A phenylalanine sits on a helix just beyond a run of acidic residues in the target, the histidine-phosphotransfer (HPT) domain of a protein from Dikarya. A 74-residue minibinder lays its first helix across this ring. All structures and binding outcomes described here are computational estimates, and none has been measured.

Target sequence: MTEEKRQNLQKSGLVEWSVFSELIAMDEDEEGFSKSLFQTFVDQFIETFKEIDDNIKEKNLDKLSSLGHYLKGSAAALGLIKISSQCERIQNYGHKNNFDNFELKKEEDKKLKDTDDDFWIKLIEDALENARDGFEKSKSALNDYFDDEL

Starting binder: MSRELVRMMLRLFVEYQVDREDAAEFVEYIRRIDPNFFEYADEKLRSRDPRAAKELYEEIEELLLEFLEEKAKQ

Predicted starting complex, target first:
């Protein structure tokens, strides 16, 4: 591990450093510990992402909120802030709470009212795409940090 | 809590997708039902016996599953 790789990850803004550094400190007398936690999360994200896709098709807002809540908790516990923030959006939109006053970007979508489940589904779709992007970026940064493929 | 015990609990929290707030509540739950549990756990881990560590992991996992089941009823 080089100081440059540590600084690259720290400056990336992808991780909450106070959380991440505490996990890495746990590796001192058990090699690979923190990496194993991130591997578990990577597997969980992939599985839960598929489940979210399915429930978007079924428009099951309650289930989507629960799935967002689980991923938010897991991501936050590991300091993966670019992922946990988007999962928080999914959690709230699944409860029909536009807590961040996010505006749908496409003109055809702007006519949707918040009394229509499709409004909430469109907001969730935006959050899910951002979560996917955050996941890919975080995974890539962690692969570089750990010098291995998660 | 020793580092070994902290790592063991972090593994369980990640495995069961336990967020930070619920993790803190679980620790307080254990302290309430058995104030000496973490001292007992640390002594068990100091033996450096892999079988003892596995048994402890299963003990904590069982407690965690009970805790999560009770929270789901609320």
């Amino acid at each position: 591990m080089t100081e440059e790789k540590r600084q690259n990850l720290q400056k990336s803004g992808l991780v909450e450093w106070s959380v991440f550094s505490e996990l890495i400190a746990m590796d001192e007398d058990e090699e690979g510990f923190s990496k194993s936690l991130f591997q578990t999360f990577v597997d969980q994200f992939i599985e839960t992402f598929k489940e979210i896709d399915d429930n978007i098709k079924e428009k099951n807002l309650d289930k989507l909120s629960s799935l967002g809540h689980y991923l938010k908790g897991s991501a936050a516990a590991l300091g993966l802030i670019k992922i946990s923030s988007q999962c928080e959006r999914i959690q709230n939109y699944g409860h029909k709470n536009n807590f961040d006053n996010f505006e749908l970007k496409k003109e055809e979508d702007k006519k949707l009212k918040d009394t229509d489940d499709d409004f909430w589904i469109k907001l969730i779709e935006d959050a899910l795409e951002n979560a996917r992007d955050g996941f890919e970026k975080s995974k890539s940064a962690l692969n570089d940090y750990f010098d291995d493929e998660l | 809590m020793s580092r070994e015990l902290v790592r063991m609990m972090l593994r369980l929290f990640v495995e069961y997708q336990v967020d930070r707030e619920d993790a803190a509540e679980f620790v307080e739950y254990i302290r309430r039902i058995d104030p000496n549990f973490f001292e007992y756990a640390d002594e068990k881990l100091r033996s450096r016996d892999p079988r003892a560590a596995k048994e402890l992991y299963e003990e904590i996992e069982e407690l965690l599953l009970e805790f999560l089941e009770e929270k789901a009823k609320q």

Initially, binder Arg3, Arg7 and Arg11 face the target's Glu28, Asp29 and Glu30, while binder Val6, Leu10 and Val14 rest on target Met26, Phe33 and Leu37, respectively. Each mutant is made from, and compared with, the best design so far, called the baseline.

The first substitution, E15K, reverses the charge of a first-helix residue that makes a backbone hydrogen bond with target Gln44. Predicted affinity improves, and the mutant becomes the baseline. Lys15 keeps the bond, and binder Arg20 gains contact with target Ala77. Lysine forms no salt bridge, so the benefit may reflect a better overall charge match with an acidic target.

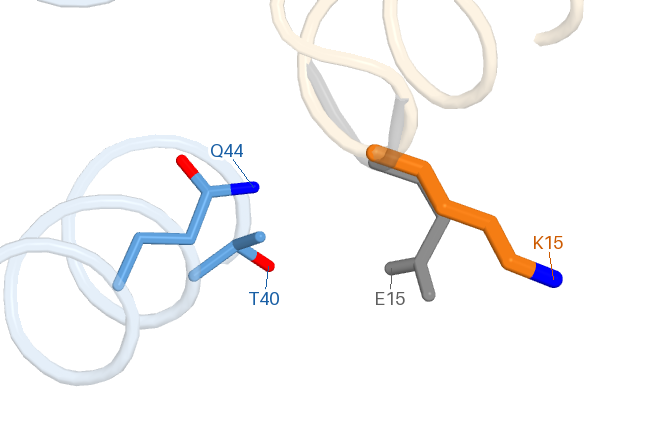
E15K beside target Thr40 and Gln44, with the old side chain gray, the new one orange and target residues blue. These views use one predicted model apiece and draw its polar contacts as dashes; a bond that most other predictions lack is treated as absent in the text.

V14Q replaces the neighboring valine, which lies against target Leu37 and Thr40 and has a backbone hydrogen bond with Gln44. The expected effect on affinity is severely detrimental. Gln14 finds no stable contact, and the binder adopts a different pose. A longer, polar side chain probably fits poorly where a compact hydrocarbon lay.

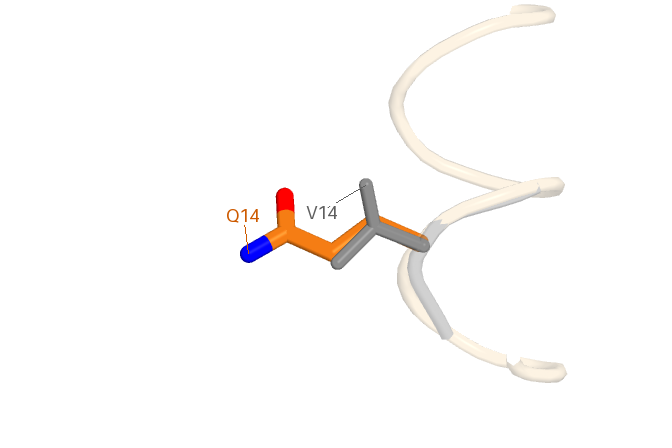
V14Q, with the old binder laid onto the new pose and no target residue near enough to draw.

Q17E alters the loop after the first helix, where the glutamine touches target Gln44, Tyr70 and Ser74. Following this substitution, the target is predicted to be bound far less well. Glu17 retains only Gln44, and binder Arg3 leaves target Met26. Since the shape hardly changes, the likely cost is a negative charge partly shielded from water.

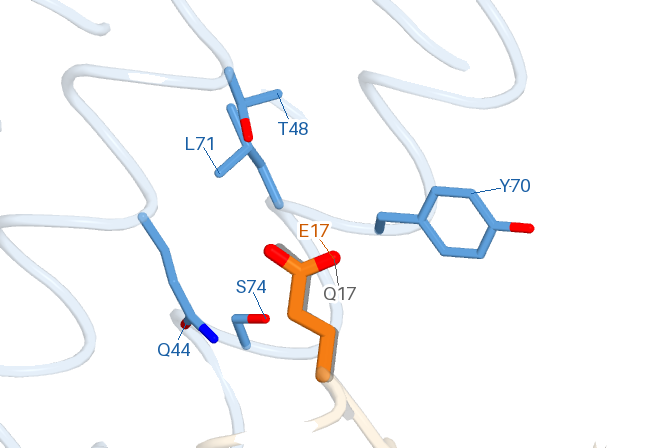
Q17E among target Gln44, Thr48, Tyr70, Leu71 and Ser74.

Y16H/E43A changes residues in the binder's first and third helices, neither in steady contact with the target. In the model, this mutant seems to bind about as strongly as the baseline, which is retained. Neither new side chain engages the target, consistent with positions outside the interface.

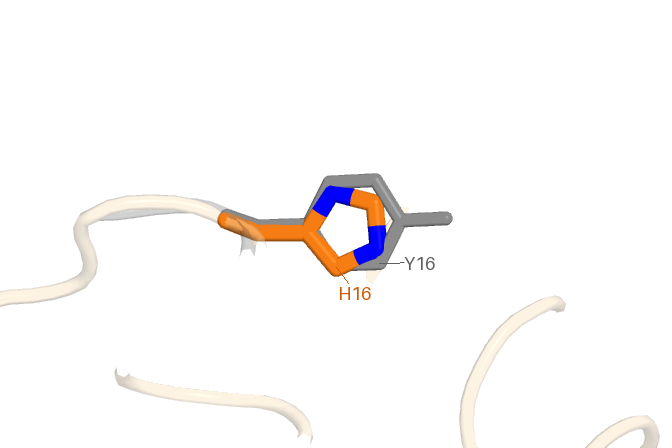
Y16H, with no target residue close enough to be shown.

V14E/D19E places glutamate at the valine that meets target Leu37, Thr40 and Gln44, and at the loop aspartate that rests on target Gly73. The computed verdict on binding is strongly unfavorable. The binder can no longer be placed reliably, so its contacts are unknown. Charge at the valine's nonpolar seat is a plausible cause, given V14Q, although D19E may contribute.

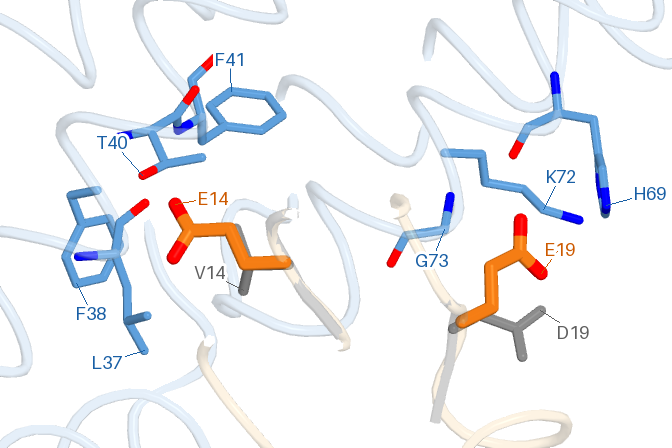
V14E/D19E laid onto the baseline pose, near target Leu37, Thr40, His69 and Gly73.

R11Q/D19A removes a first-helix arginine that pairs with target Glu30 and lies on Phe33, along with the aspartate beside target Gly73. The predicted direction for binding is downward. Gln11 keeps Phe33 but lacks the salt bridge, and Ala19 only grazes Gly73. Binder Arg3 also loses its packing against target Glu28, and Arg20 parts from target Glu22 and Ala77. Weaker charge pairing may explain the decline, but the substitutions cannot be separated.

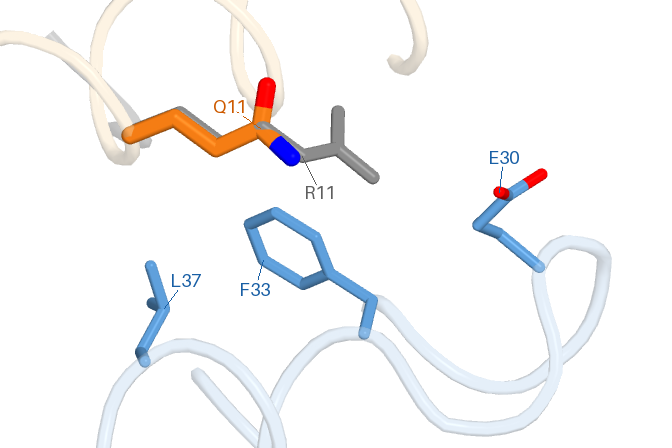
R11Q with target Glu30, Phe33 and Leu37.

R11E/K15R reverses that same arginine's charge and exchanges the lysine bonded to target Gln44. Modelled affinity worsens sharply. Glu11 still touches Phe33 but cannot pair with Glu30, Arg15 scarcely reaches Gln44, and binder Arg20 loses target Ala77. Repulsion between Glu11 and the target's acidic loop is the likeliest explanation.

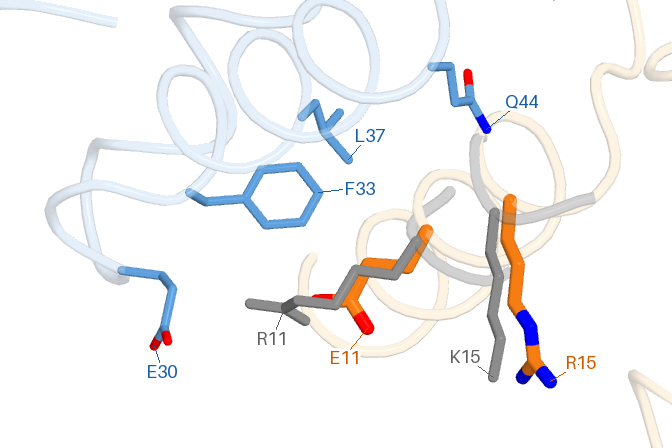
R11E/K15R with target Glu30, Phe33, Leu37 and Gln44.

V14T/D19S introduces small hydroxyl side chains in place of the valine on target Leu37 and Thr40 and the aspartate on Gly73. The effect on predicted affinity is highly detrimental, and no dependable binding arrangement emerges. Threonine has nearly the shape of valine, which suggests that even modest polarity is costly here, though the loop substitution again clouds the comparison.

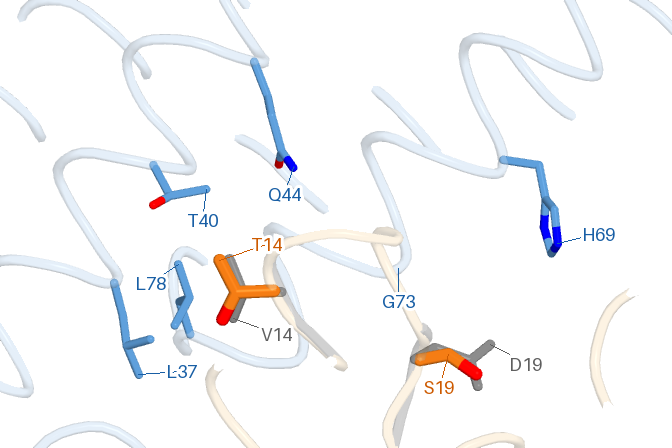
V14T/D19S laid onto the baseline pose, near target Leu37, Thr40, Gln44, Gly73 and Leu78.

R3H/R11A replaces the first-helix arginines that form salt bridges with target Glu28 and Glu30 and lie against Met26 and Phe33. With these substitutions, the target is expected to be bound much more weakly. The model cannot settle on a position for the binder. Arginine offers both a charged tip and a long stem for packing, and losing both features at separate turns may leave the helix unanchored.

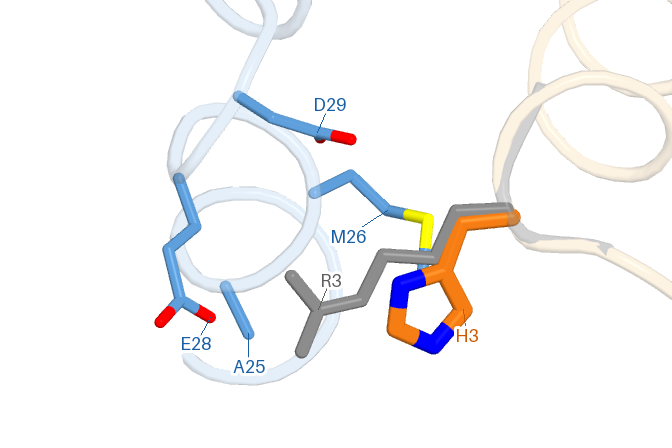
R3H laid onto the baseline pose, beside target Ala25, Met26, Glu28 and Asp29.

M9I/Q17G changes a first-helix methionine with no lasting target contact and the loop glutamine that touches target Gln44, Tyr70 and Ser74. The mutant appears in the prediction to bind more strongly, and both substitutions join E15K in the baseline. Gly17 lightly brushes target His69, Tyr70, Gly73 and Ser74. New backbone hydrogen bonds link binder Val14 to Ser74 and Lys15 to Tyr70, while binder Asp19 and Arg20 leave target Gly73 and Ala77. Glycine may let the end of the helix approach more closely, but Ile9 could also help from within the binder.

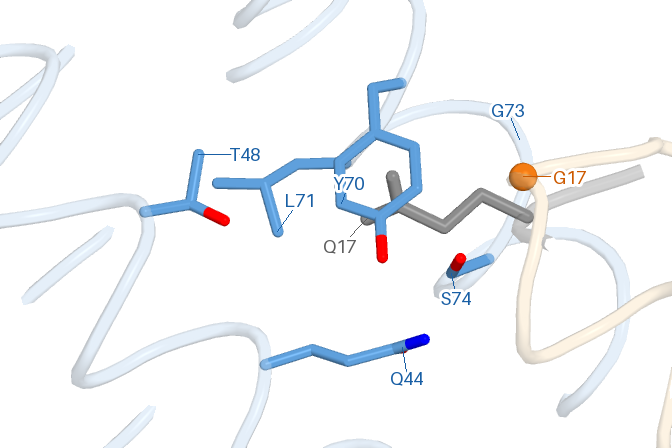
Q17G near target Gln44, Tyr70, Gly73 and Ser74.

F13N/Y16H replaces two first-helix aromatics: Phe13 has no steady target contact, and Tyr16 just reaches target Tyr70. The computed assessment of binding is favorable, and both substitutions are carried forward. Asn13 remains out of contact, and His16 only skims Tyr70. Binder Asp19 regains target Gly73, while Val14 loses target Leu37. These contacts do not explain the gain. Y16H was earlier part of a neutral pair, but on another baseline, so F13N cannot take sole credit.

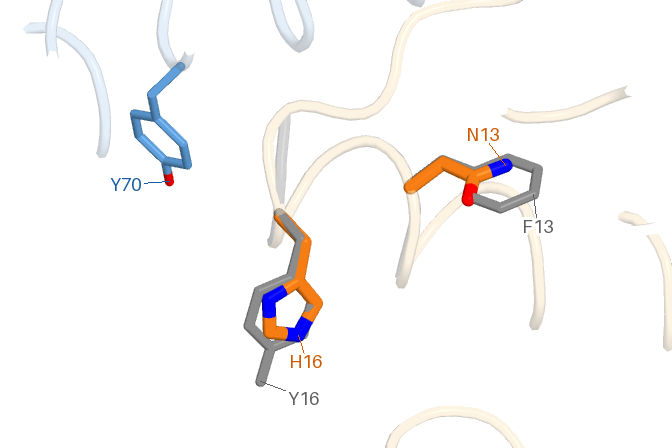
F13N/Y16H with target Tyr70.

K15R, now alone, exchanges the lysine that shares a backbone hydrogen bond with target Tyr70. Predicted binding moves in neither direction, and the baseline keeps lysine. Arg15 makes the same bond, which presumably depends little on the side chain. This tolerance points to R11E as the main liability in R11E/K15R.

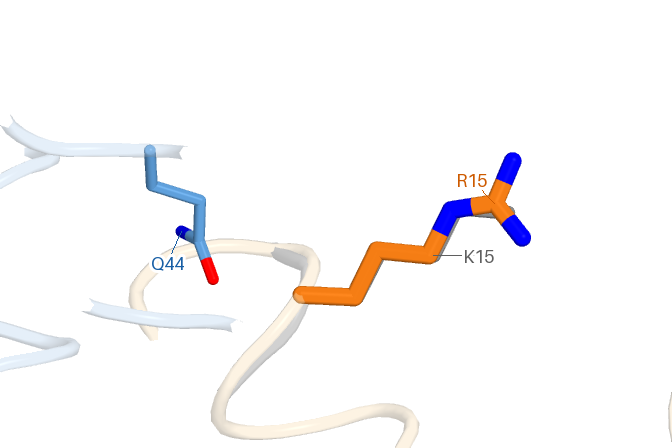
K15R beside target Gln44.

L10E/R20A replaces the first-helix leucine seated on target Leu23 and Phe33, and the second-helix arginine that touches target Val19 and pairs with Glu22. Computed affinity falls steeply. Neither new residue holds a contact, and the binder docks differently. A carboxylate is probably ill suited to this hydrophobic patch, and the missing salt bridge may add to the loss.

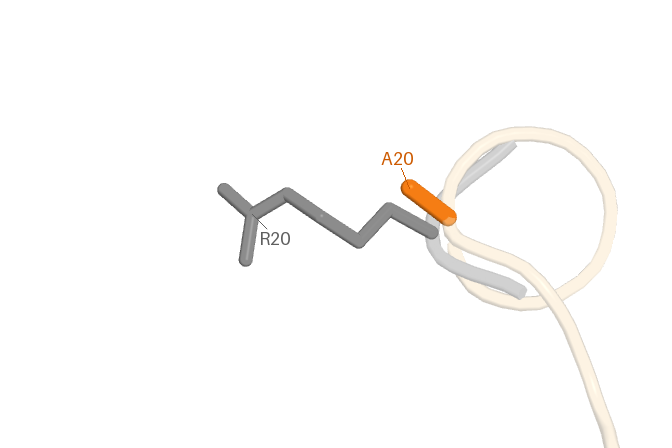
R20A, with the old binder laid onto the new pose and no target residue within drawing range.

R7W/R11Q changes two arginines a helical turn apart. Arg7 hydrogen-bonds to the backbone of target Met26, pairs with Asp29 and Glu30, and lies against Met26, Glu30 and Phe33. Arg11 pairs with target Glu30 and touches Phe33 and Leu37. The modelled effect on affinity is very harmful. Trp7 keeps only Phe33, and Gln11 only Leu37. Binder Leu10 and Lys15 gain contacts, but Arg3, Val6 and Asp19 lose some, including the salt bridge to target Glu28. Aromatic bulk apparently cannot make up for the lost polar network.

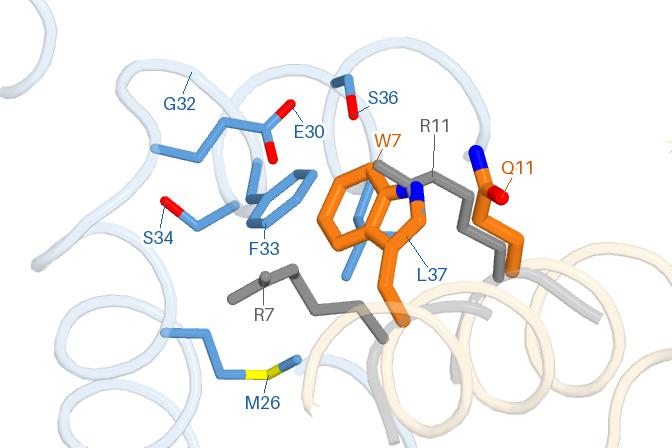
R7W/R11Q near target Met26, Glu30, Phe33 and Leu37.

G17V adds a branched side chain to the loop glycine, which by now has a backbone hydrogen bond with target Ser74. After this substitution, the target is predicted to be held far more weakly. Val17 presses against target Tyr70 and Ser74 without that bond. Binder Val14 trades its Ser74 bond and Leu78 contact for target Leu37 and Thr40, while Arg11 loses Leu37 and Arg20 regains target Ala77. The added bulk seems to prop the backbone away from Ser74.

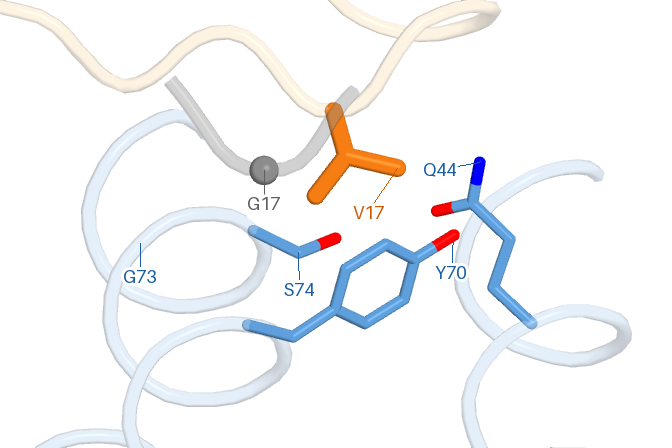
G17V among target Gln44, Tyr70, Gly73 and Ser74.

R3W/R7M puts hydrophobic residues in place of the arginines that bond to the target backbone at Ala25 and Met26 and together pair with Glu28, Asp29 and Glu30. By computation, the mutant seems to bind much less strongly than the baseline. Trp3 lies on target Met26 and Asp29, and Met7 on Met26, Glu30 and Phe33, but neither forms a salt bridge or hydrogen bond. Binder Leu10 replaces Val6 on Met26, and Arg11 loses target Leu37. Covering the acidic loop is probably insufficient without complementing its charge.

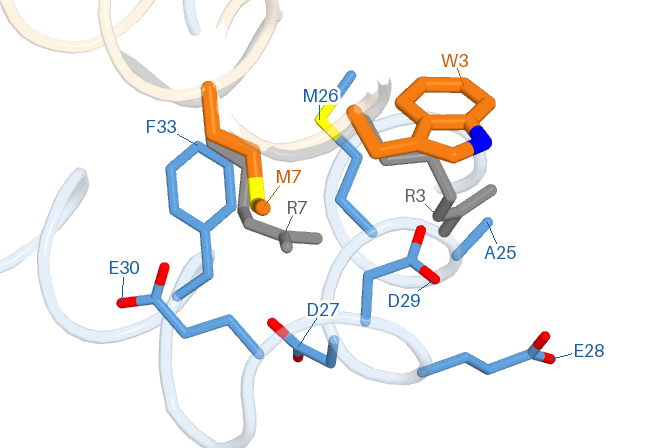
R3W/R7M with target Ala25 through Glu30 and Phe33.

R7S/R20E shortens the arginine engaged with target Met26, Asp29, Glu30 and Phe33, and reverses the charge of the one at target Val19 and Glu22. The expected trend in binding is steeply downward. Ser7 touches only Phe33, Glu20 has no stable partner, the pose shifts, and binder Arg3 comes off Met26. Lost attraction at the acidic loop and repulsion from Glu22 may both contribute.

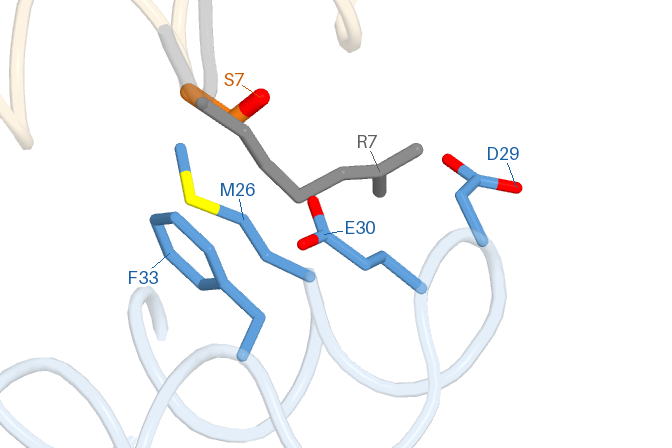
R7S with target Met26, Asp29, Glu30 and Phe33.

The best design overall is M9I/F13N/E15K/Y16H/Q17G, which has a confidently modelled interface and is predicted to bind far better than the starting binder.

Final sequence: MSRELVRMILRLNVKHGVDREDAAEFVEYIRRIDPNFFEYADEKLRSRDPRAAKELYEEIEELLLEFLEEKAKQ

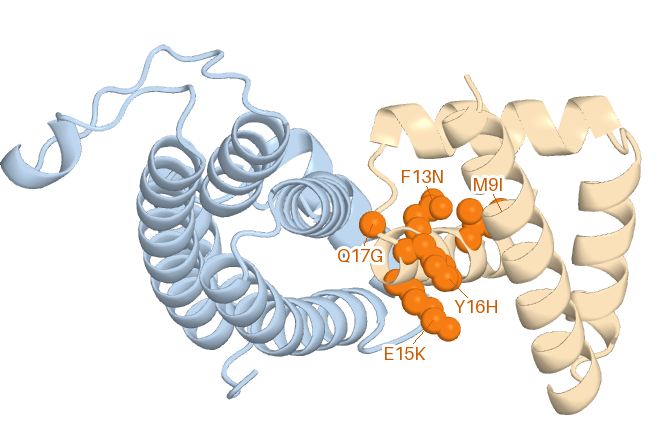
The final complex, with the target pale blue, the binder pale orange and side chains that differ from the start shown as orange spheres.

The predictions favor a binder helix that combines positive charge with a nonpolar face. Arginines at binder positions 3, 7 and 11 complement the target's Glu28, Asp29 and Glu30, and another at position 20 reaches Glu22, although their importance is inferred only from double mutants. Binder Val6 and Leu10 cover target Met26, Leu23 and Phe33, and position 14 fares best with compact, nonpolar valine near target Leu78. Position 15 accepts lysine or arginine, while glycine at 17 appears to make room for backbone hydrogen bonds with target Tyr70 and Ser74. Ile9, Asn13 and His16 accompany predicted gains without a clear role at the interface. The predictions disfavor neutral or acidic replacements for the interface arginines, polar side chains at 10 and 14, and negative charge or branched bulk at 17.